Researcher: The target is a STAS/SEC14 domain-containing protein from Marinicauda.

Target sequence: MSGDIKIMYERATGLVVAKVAGRYEQSEAERQWSQIDLVCKANHTRFILFDARERDYDVDPSLAFAGFVRLAERAVGKTIATVHRDTHRDIGMAGMLAGESVWNEVRFFLDEEAARTWLCREARAGNSEPPAAAAYA

Starting minibinder: DEEEEEEDEVFKEFDKLEKEAKKVGNPEALKRFIRMIRAAKRWFREFKLDEKEIPTFLKFLKAFIKRNI

The predicted pose of the binder on its target:
């Protein structure tokens, strides 16, 4: 069964922080990302720290890639740092590409503090560069 | 100089896929694909890590092309 999600808005940092646990399941993950998007809209932020270190991924990321794109489509126009365990580097890479394919700005990390450092830097600087339509090359 | 030469060879595979994507004939898909390539290159530059990860990125990029042809 897909597990819990805890979503909070950190007023001090301006970040939506989402922590997920339990087994990865496509439809529940889609609902979770829709919930994350709602919290972002409610707090007028596009900056997300997504901590997946306690999520159990038992999927081939190559086969699940289209599903990861569908997750990203639930929360477009966001700047996202994901945090994964080292054994899930393939998941992190797939998520990064999936998110970028729908005009999110995504980087994955193995370390939460590095992820937070990057997000806070982007929040200070990144409001001048929209992540979506302006990215047309 | 050896670092720069290695980066050029690694990115040749991405450039090859970019040429293939031009044949897709879907401007929206091409825009998405270009963003994916930029993200892959950025990952390699910033982490300077693993040319062994290039096959993984290529696999994801190829899957995207097949889906949007």
């Amino acid at each position: 069964m897909s597990g819990d999600i805890k979503i909070m808005y950190e007023r001090a940092t301006g970040l939506v922080v989402a922590k997920v646990a339990g087994r990865y399941e496509q439809s529940e993950a889609e609902r979770q990302w829709s919930q994350i998007d709602l919290v972002c809209k409610a707090n007028h932020t596009r900056f997300i720290l997504f901590d997946a270190r306690e999520r159990d991924y038992d999927v081939d990321p190559s086969l699940a890639f289209a599903g990861f794109v569908r997750l990203a489509e639930r929360a477009v126009g966001k700047t996202i740092a994901t945090v994964h365990r080292d054994t899930h580097r393939d998941i992190g890479m797939a998520g990064m590409l999936a998110g970028e394919s729908v005009w999110n700005e995504v980087r994955f990390f193995l370390d939460e503090e590095a992820a937070r450092t990057w997000l806070c830097r982007e929040a200070r600087a990144g409001n001048s560069e929209p992540p979506a339509a302006a990215a047309y090359a | 100089d050896e670092e720069e030469e290695e980066e050029d060879e690694v990115f040749k595979e991405f450039d090859k896929l970019e040429k293939e994507a031009k044949k897709v004939g879907n401007p929206e898909a091409l825009k998405r694909f270009i963003r994916m390539i930029r993200a892959a290159k950025r990952w390699f530059r910033e982490f300077k890590l693993d040319e062994k990860e290039i096959p993984t990125f290529l696999k994801f990029l190829k899957a995207f092309i097949k889906r949007n042809i």

Modeller: All structures and outcomes here come from computation, not from laboratory measurement.

Researcher: What does Arg32Tyr/Glu53Asp do to the binder in the first round?

Modeller: It ranks far worse than the start. Arg32, in helix 2, hydrogen-bonds to the backbone of target Ser101 and lies against Trp103, while Glu53, in helix 3, forms a salt bridge with target Arg89. The variant has no reliable pose, and this round cannot separate the two edits.

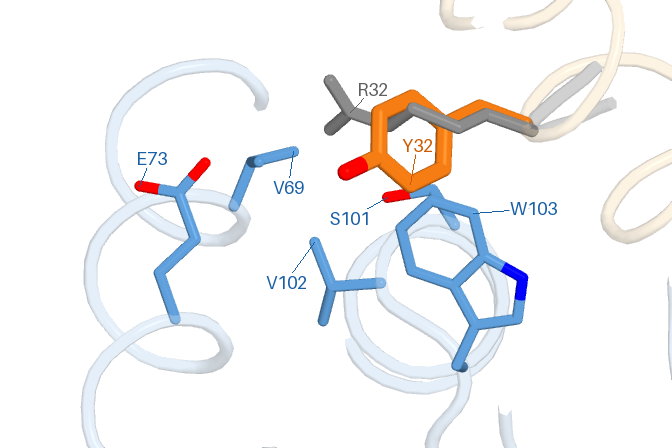
Arg32Tyr overlaid on the earlier pose, with the old side chain gray, the new one orange, and target residues including Ser101 and Trp103 blue. These views use one predicted model apiece and draw its polar contacts as dashes; some don't hold up in repeat predictions, and the text doesn't count them.

Researcher: What about Lys31Pro/Phe60Leu?

Modeller: The pair is predicted to be tolerated, ranking about level, so the start remains the running best. Position 31 in helix 2 has no lasting target contact either way. In helix 3, the smaller leucine keeps Phe60's contacts with target Phe65, Ala94 and Leu97 but loses Pro61, Ser62 and Met93. The pose shifts, and new packing by binder Trp43 and Thr56 may compensate.

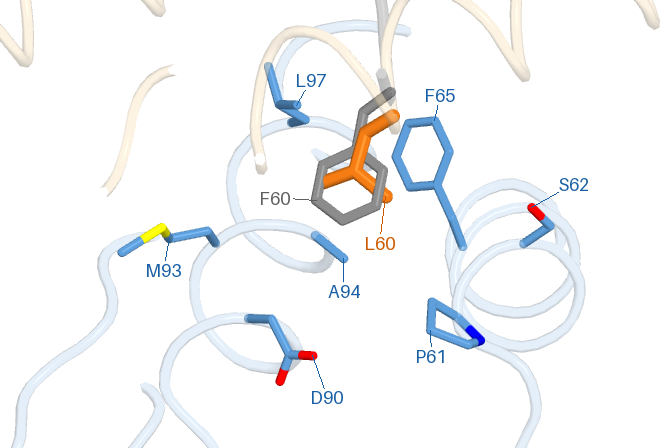
Phe60Leu among target Phe65, Met93, Ala94 and Leu97.

Researcher: And Arg32Ser/Arg42Gln?

Modeller: That is expected to hurt. Arg42, also in helix 2, pairs with target Glu100 and hydrogen-bonds to the backbone of target Val106. The new contacts are uncertain, but both replacements are shorter and uncharged, so either could be responsible.

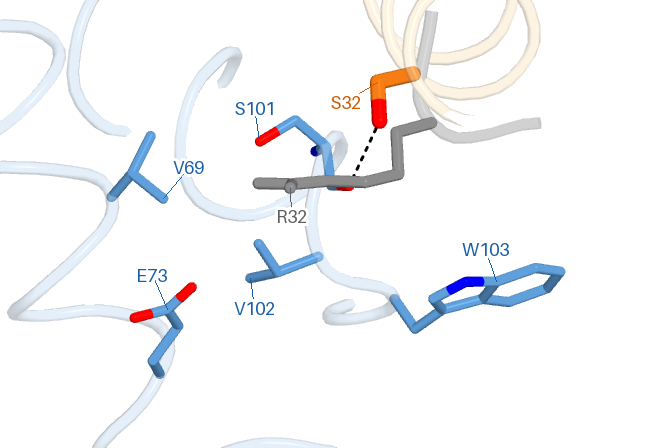
Arg32Ser near target Glu73, Ser101 and Trp103.

Researcher: How does Arg35Ser/Arg42Lys fare?

Modeller: It ranks worse. From helix 2, Arg35 makes a salt bridge with target Glu100, bonds to the target backbone at Glu100 and Asn104, and rests on Trp103. Serine probably cannot reach as far, and lysine keeps Arg42's charge without its branched hydrogen-bonding tip. No dependable pose emerges, and neither edit can be singled out.

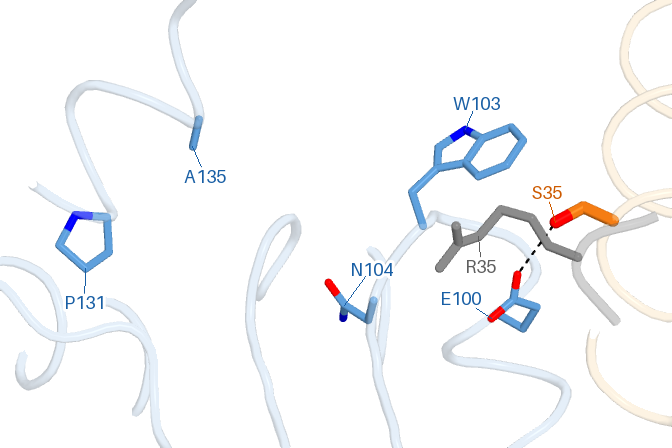
Arg35Ser with target Glu100, Trp103 and Asn104.

Researcher: What happens with Arg32Ile alone?

Modeller: It is predicted to be very damaging. The binder can no longer be placed with confidence. A short, branched hydrocarbon cannot reproduce arginine's hydrogen bond to target Ser101, which suggests that this position needs reach and a polar or charged tip.

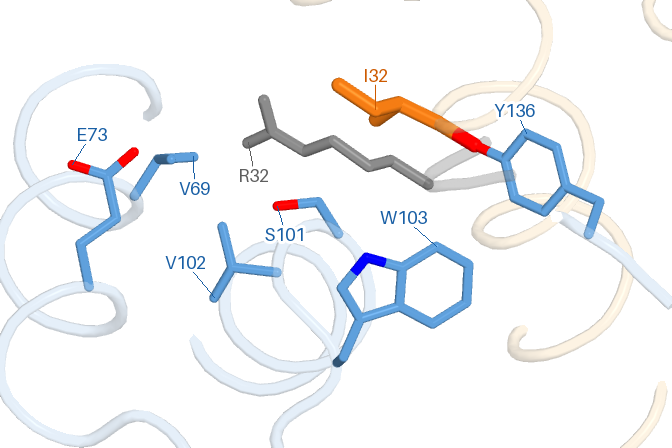
Arg32Ile beside target Glu73, Ser101 and Trp103.

Researcher: And Glu53Lys?

Modeller: This ranks far worse. Glu53 lies against target Met93 while pairing with Arg89. Lysine would bring a positive charge toward that arginine, so repulsion is plausible, though there is no trustworthy pose to show it.

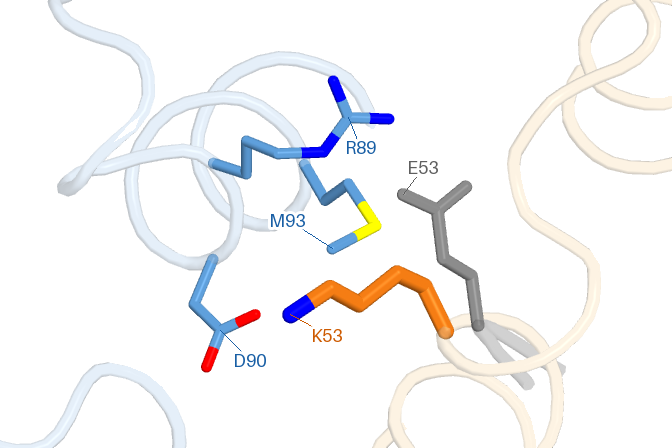
Glu53Lys overlaid on the earlier pose, with target Arg89, Asp90 and Met93.

Researcher: What is the prediction for Met36Ile?

Modeller: The edit is expected to hurt. Met36 extends from helix 2 to target Phe65, Leu97 and Ser101. Isoleucine is also hydrophobic, but it branches near the backbone and may lack the flexible reach this surface needs. Its own contacts remain unresolved.

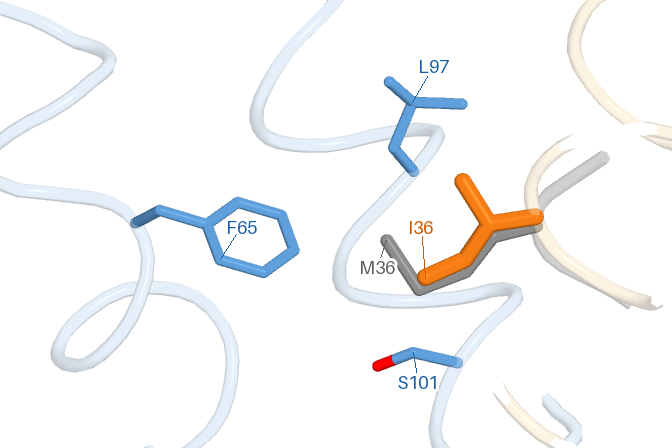
Met36Ile with target Phe65, Leu97 and Ser101.

Researcher: How about Lys31Asn/Glu46Lys?

Modeller: Together they rank worse. Position 31 still makes no steady contact. Glu46, in helix 2, has a salt bridge with target Arg107, whereas lysine finds no stable partner. The pose shifts, and binder Arg32 and Arg35 each lose a hydrogen bond to the target backbone. The charge reversal is the likelier cause, but it is not isolated.

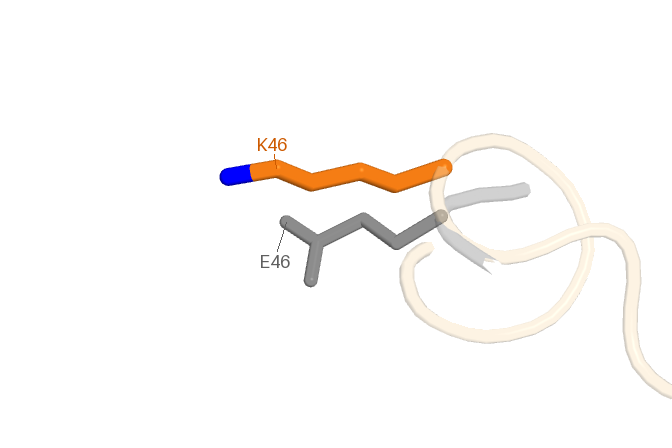
Glu46Lys with the old binder overlaid on the new pose and no target residue near enough to draw.

Researcher: What does Arg42Gln/Phe60Tyr do?

Modeller: It is predicted to be damaging. Glutamine removes the charge that pairs with target Glu100, and tyrosine adds a hydroxyl where Phe60 meets a largely nonpolar patch. Either could matter, and the variant's placement is too uncertain to say more.

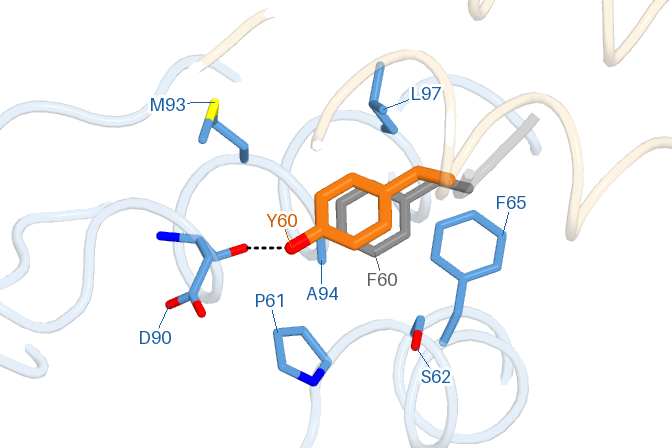
Phe60Tyr among target Pro61, Phe65, Met93 and Leu97.

Researcher: And Arg35Leu by itself?

Modeller: That is expected to hurt badly, and it yields no convincing pose. Leucine might still cover target Trp103, but its side chain can make neither the salt bridge to Glu100 nor bonds to the target backbone. As with serine here, the missing polar reach may be the problem.

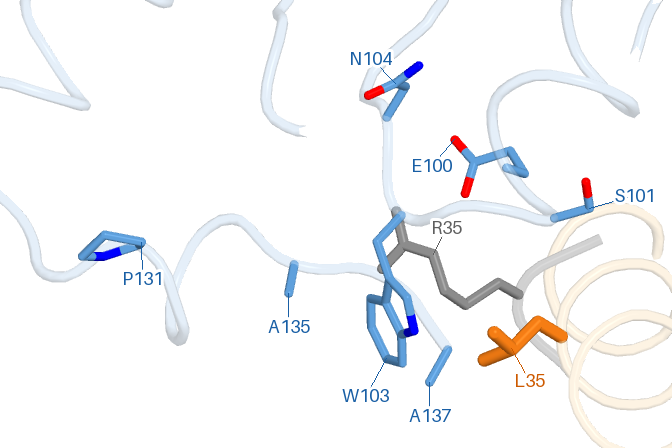
Arg35Leu near target Glu100, Trp103 and Asn104.

Researcher: What about Glu53Asp alone?

Modeller: It ranks better and becomes the running best. The shorter acid still touches target Met93, although the Arg89 salt bridge is absent in this model. As the pose shifts, binder Arg32 gains target Glu73, binder Met36 gains Val69, and binder Trp43 gains Leu97, while Arg35 loses its salt bridge. The new seating may explain the benefit. It also points to Arg32Tyr as the trouble in the first round.

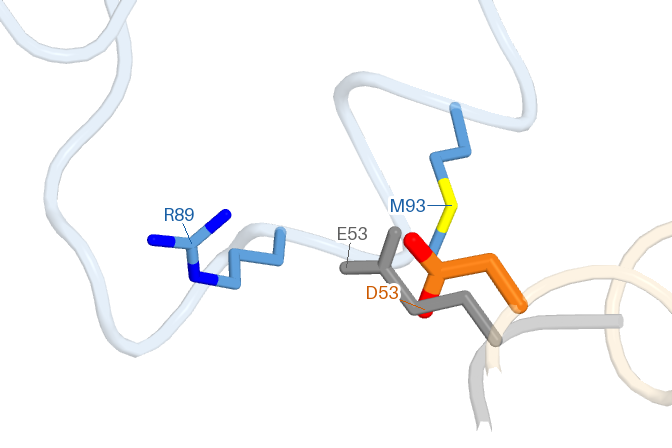
Glu53Asp beside target Arg89 and Met93.

Researcher: With Asp53 carried forward, how does Phe47Glu/Phe64Tyr do?

Modeller: The pair is predicted to be advantageous, and both edits are kept. Loop position 47 has no steady target contact before or after. In helix 3, Tyr64 covers target Phe65, Ala66 and Val69, just as phenylalanine does. Binder Met36 adds a contact with target Glu100, but the contacts do not clearly explain the gain or assign it to either edit.

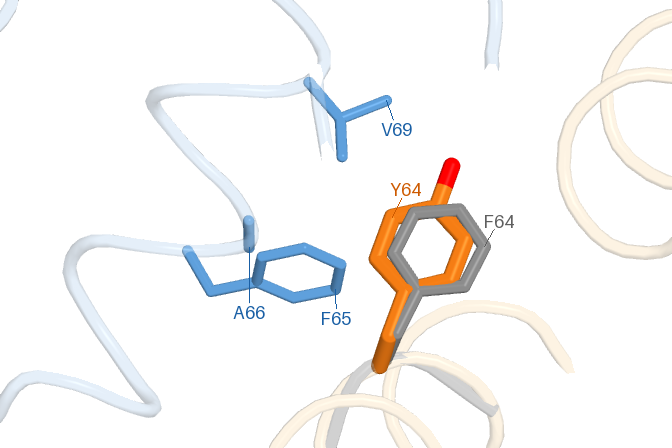
Phe64Tyr with target Phe65, Ala66 and Val69.

Researcher: What comes of adding Arg32Lys/Phe57Trp?

Modeller: This is expected to help, and it gives a new running best. Lys32 keeps the salt bridge that Arg32 now makes with target Glu73, while giving up hydrogen bonds to target Val69 and Ser101. In helix 3, Trp57 retains the packing against target Met93 and Leu97, and its ring NH adds a hydrogen bond to the Met93 backbone. Binder Trp43 also trades some packing for a hydrogen bond to target Glu100. The credit belongs to the edits jointly.

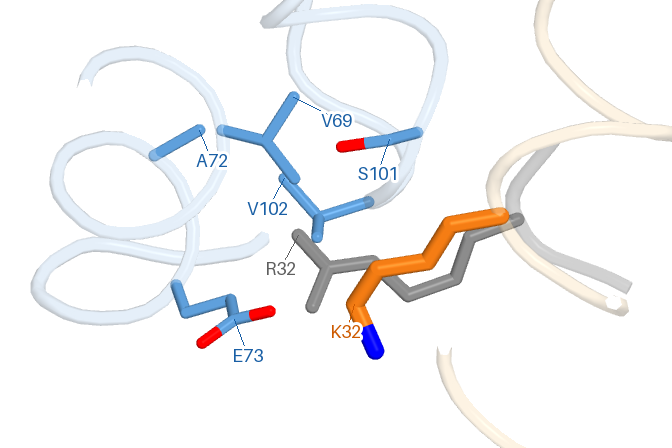
Arg32Lys near target Val69, Glu73 and Ser101.

Researcher: And Lys32Thr on that design?

Modeller: It ranks far worse than the running best. Threonine is short and neutral, so it presumably forfeits the salt bridge to target Glu73, though the model settles on no clear arrangement.

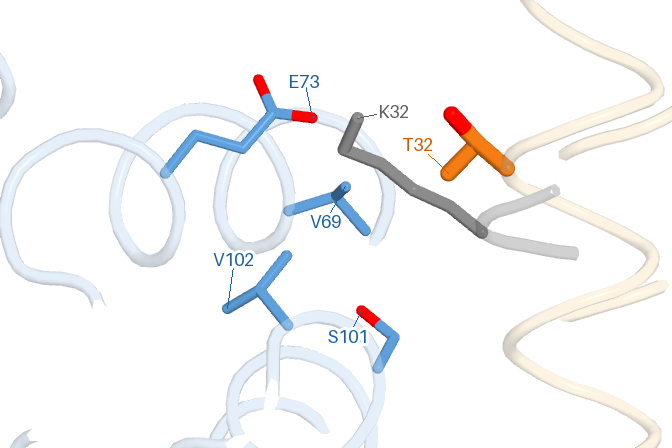
Lys32Thr with target Val69, Glu73 and Ser101.

Researcher: How does Lys16Glu/Lys32Asp compare?

Modeller: The combination is predicted to be highly damaging, with no reliable pose. Lys16, in helix 1, has no regular target partner, whereas Asp32 would face target Glu73 with a like charge. The other results at position 32 make that edit the main suspect, without clearing Lys16Glu.

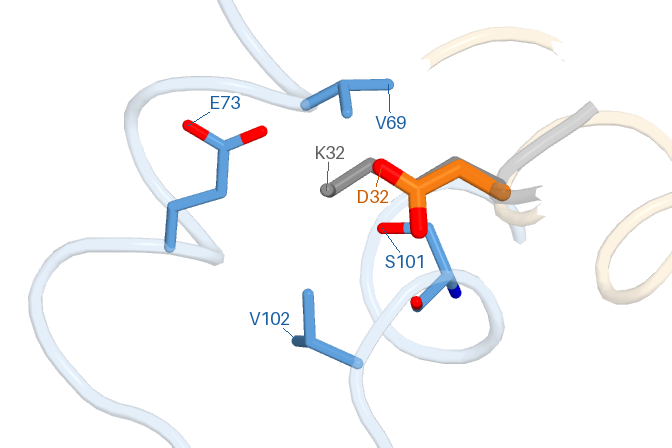
Lys32Asp overlaid on the earlier pose, near target Glu73 and Ser101.

Researcher: What about Lys48Tyr?

Modeller: It is expected to hurt a great deal. The loop lysine makes no steady contact, while tyrosine lies against target Arg107 and hydrogen-bonds to it. However, binder Trp43 and Trp57 lose their hydrogen bonds to target Glu100 and Met93, even as some packing returns. The added contact may come at the expense of the central fit.

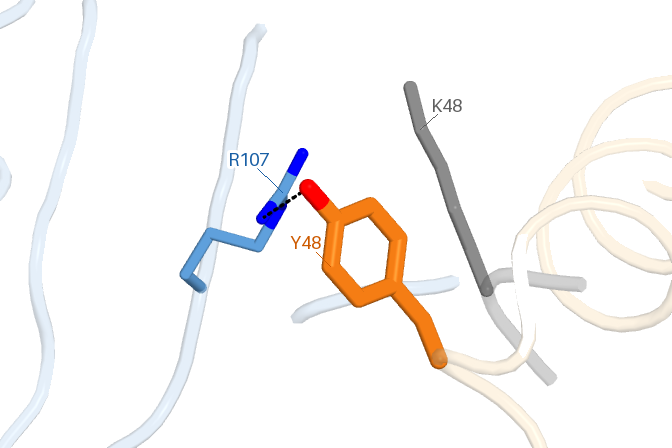
Lys48Tyr beside target Arg107.

Researcher: And Phe60Pro?

Modeller: That ranks far worse. Phe60 spans target Pro61, Ser62, Phe65, Met93, Ala94 and Leu97, and the variant cannot be positioned reliably. Proline probably covers much less of this patch than phenylalanine or leucine, and it may distort helix 3.

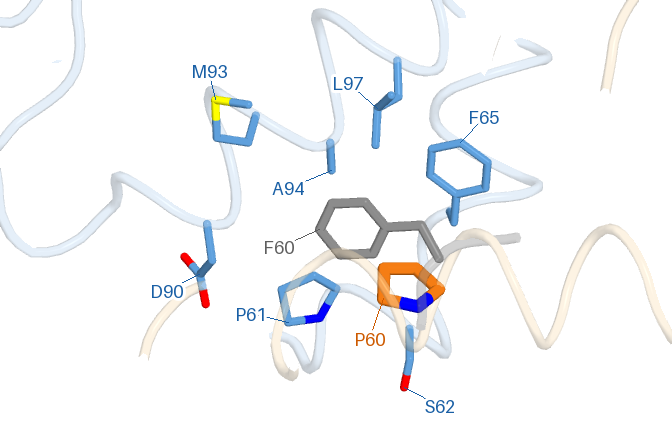
Phe60Pro among target Pro61, Phe65, Met93 and Leu97.

Researcher: Which design is best overall?

Modeller: The one carrying Arg32Lys/Phe47Glu/Glu53Asp/Phe57Trp/Phe64Tyr. It ranks far better than the start, and its interface is predicted with confidence.

Final sequence: DEEEEEEDEVFKEFDKLEKEAKKVGNPEALKKFIRMIRAAKRWFREEKLDEKDIPTWLKFLKAYIKRNI

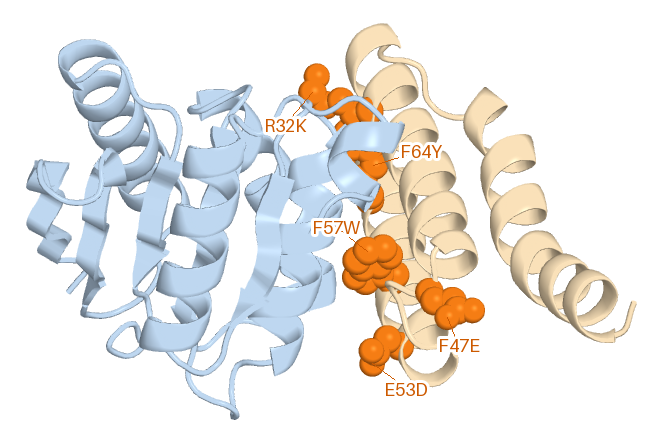
The final complex, with the target pale blue, the binder pale orange, and side chains that differ from the start as orange spheres.

Researcher: What does this target want from a binder?

Modeller: The predictions favor a hydrophobic center over target Phe65, Met93 and Leu97. The binder supplies it with flexible Met36 and aromatic residues at 57, 60 and 64. Trp57 and Tyr64 each arrive with a partner edit, and leucine appears tolerated at 60.

Around that center, they favor long, positive side chains on helix 2: lysine or arginine at 32 for target Glu73, Arg35 for the target backbone near Ser101, and probably Arg42 for target Glu100, which also accepts a hydrogen bond from binder Trp43. Position 53 does best with an acid, preferably aspartate, which pairs with target Arg89 in the final model.

They disfavor neutral or acidic residues at binder position 32, loss of arginine at 35, isoleucine at 36, positive charge at 53 and possibly 46, and proline at 60. Tyrosine at 48 is also best avoided: a design can gain a contact and still rank far worse.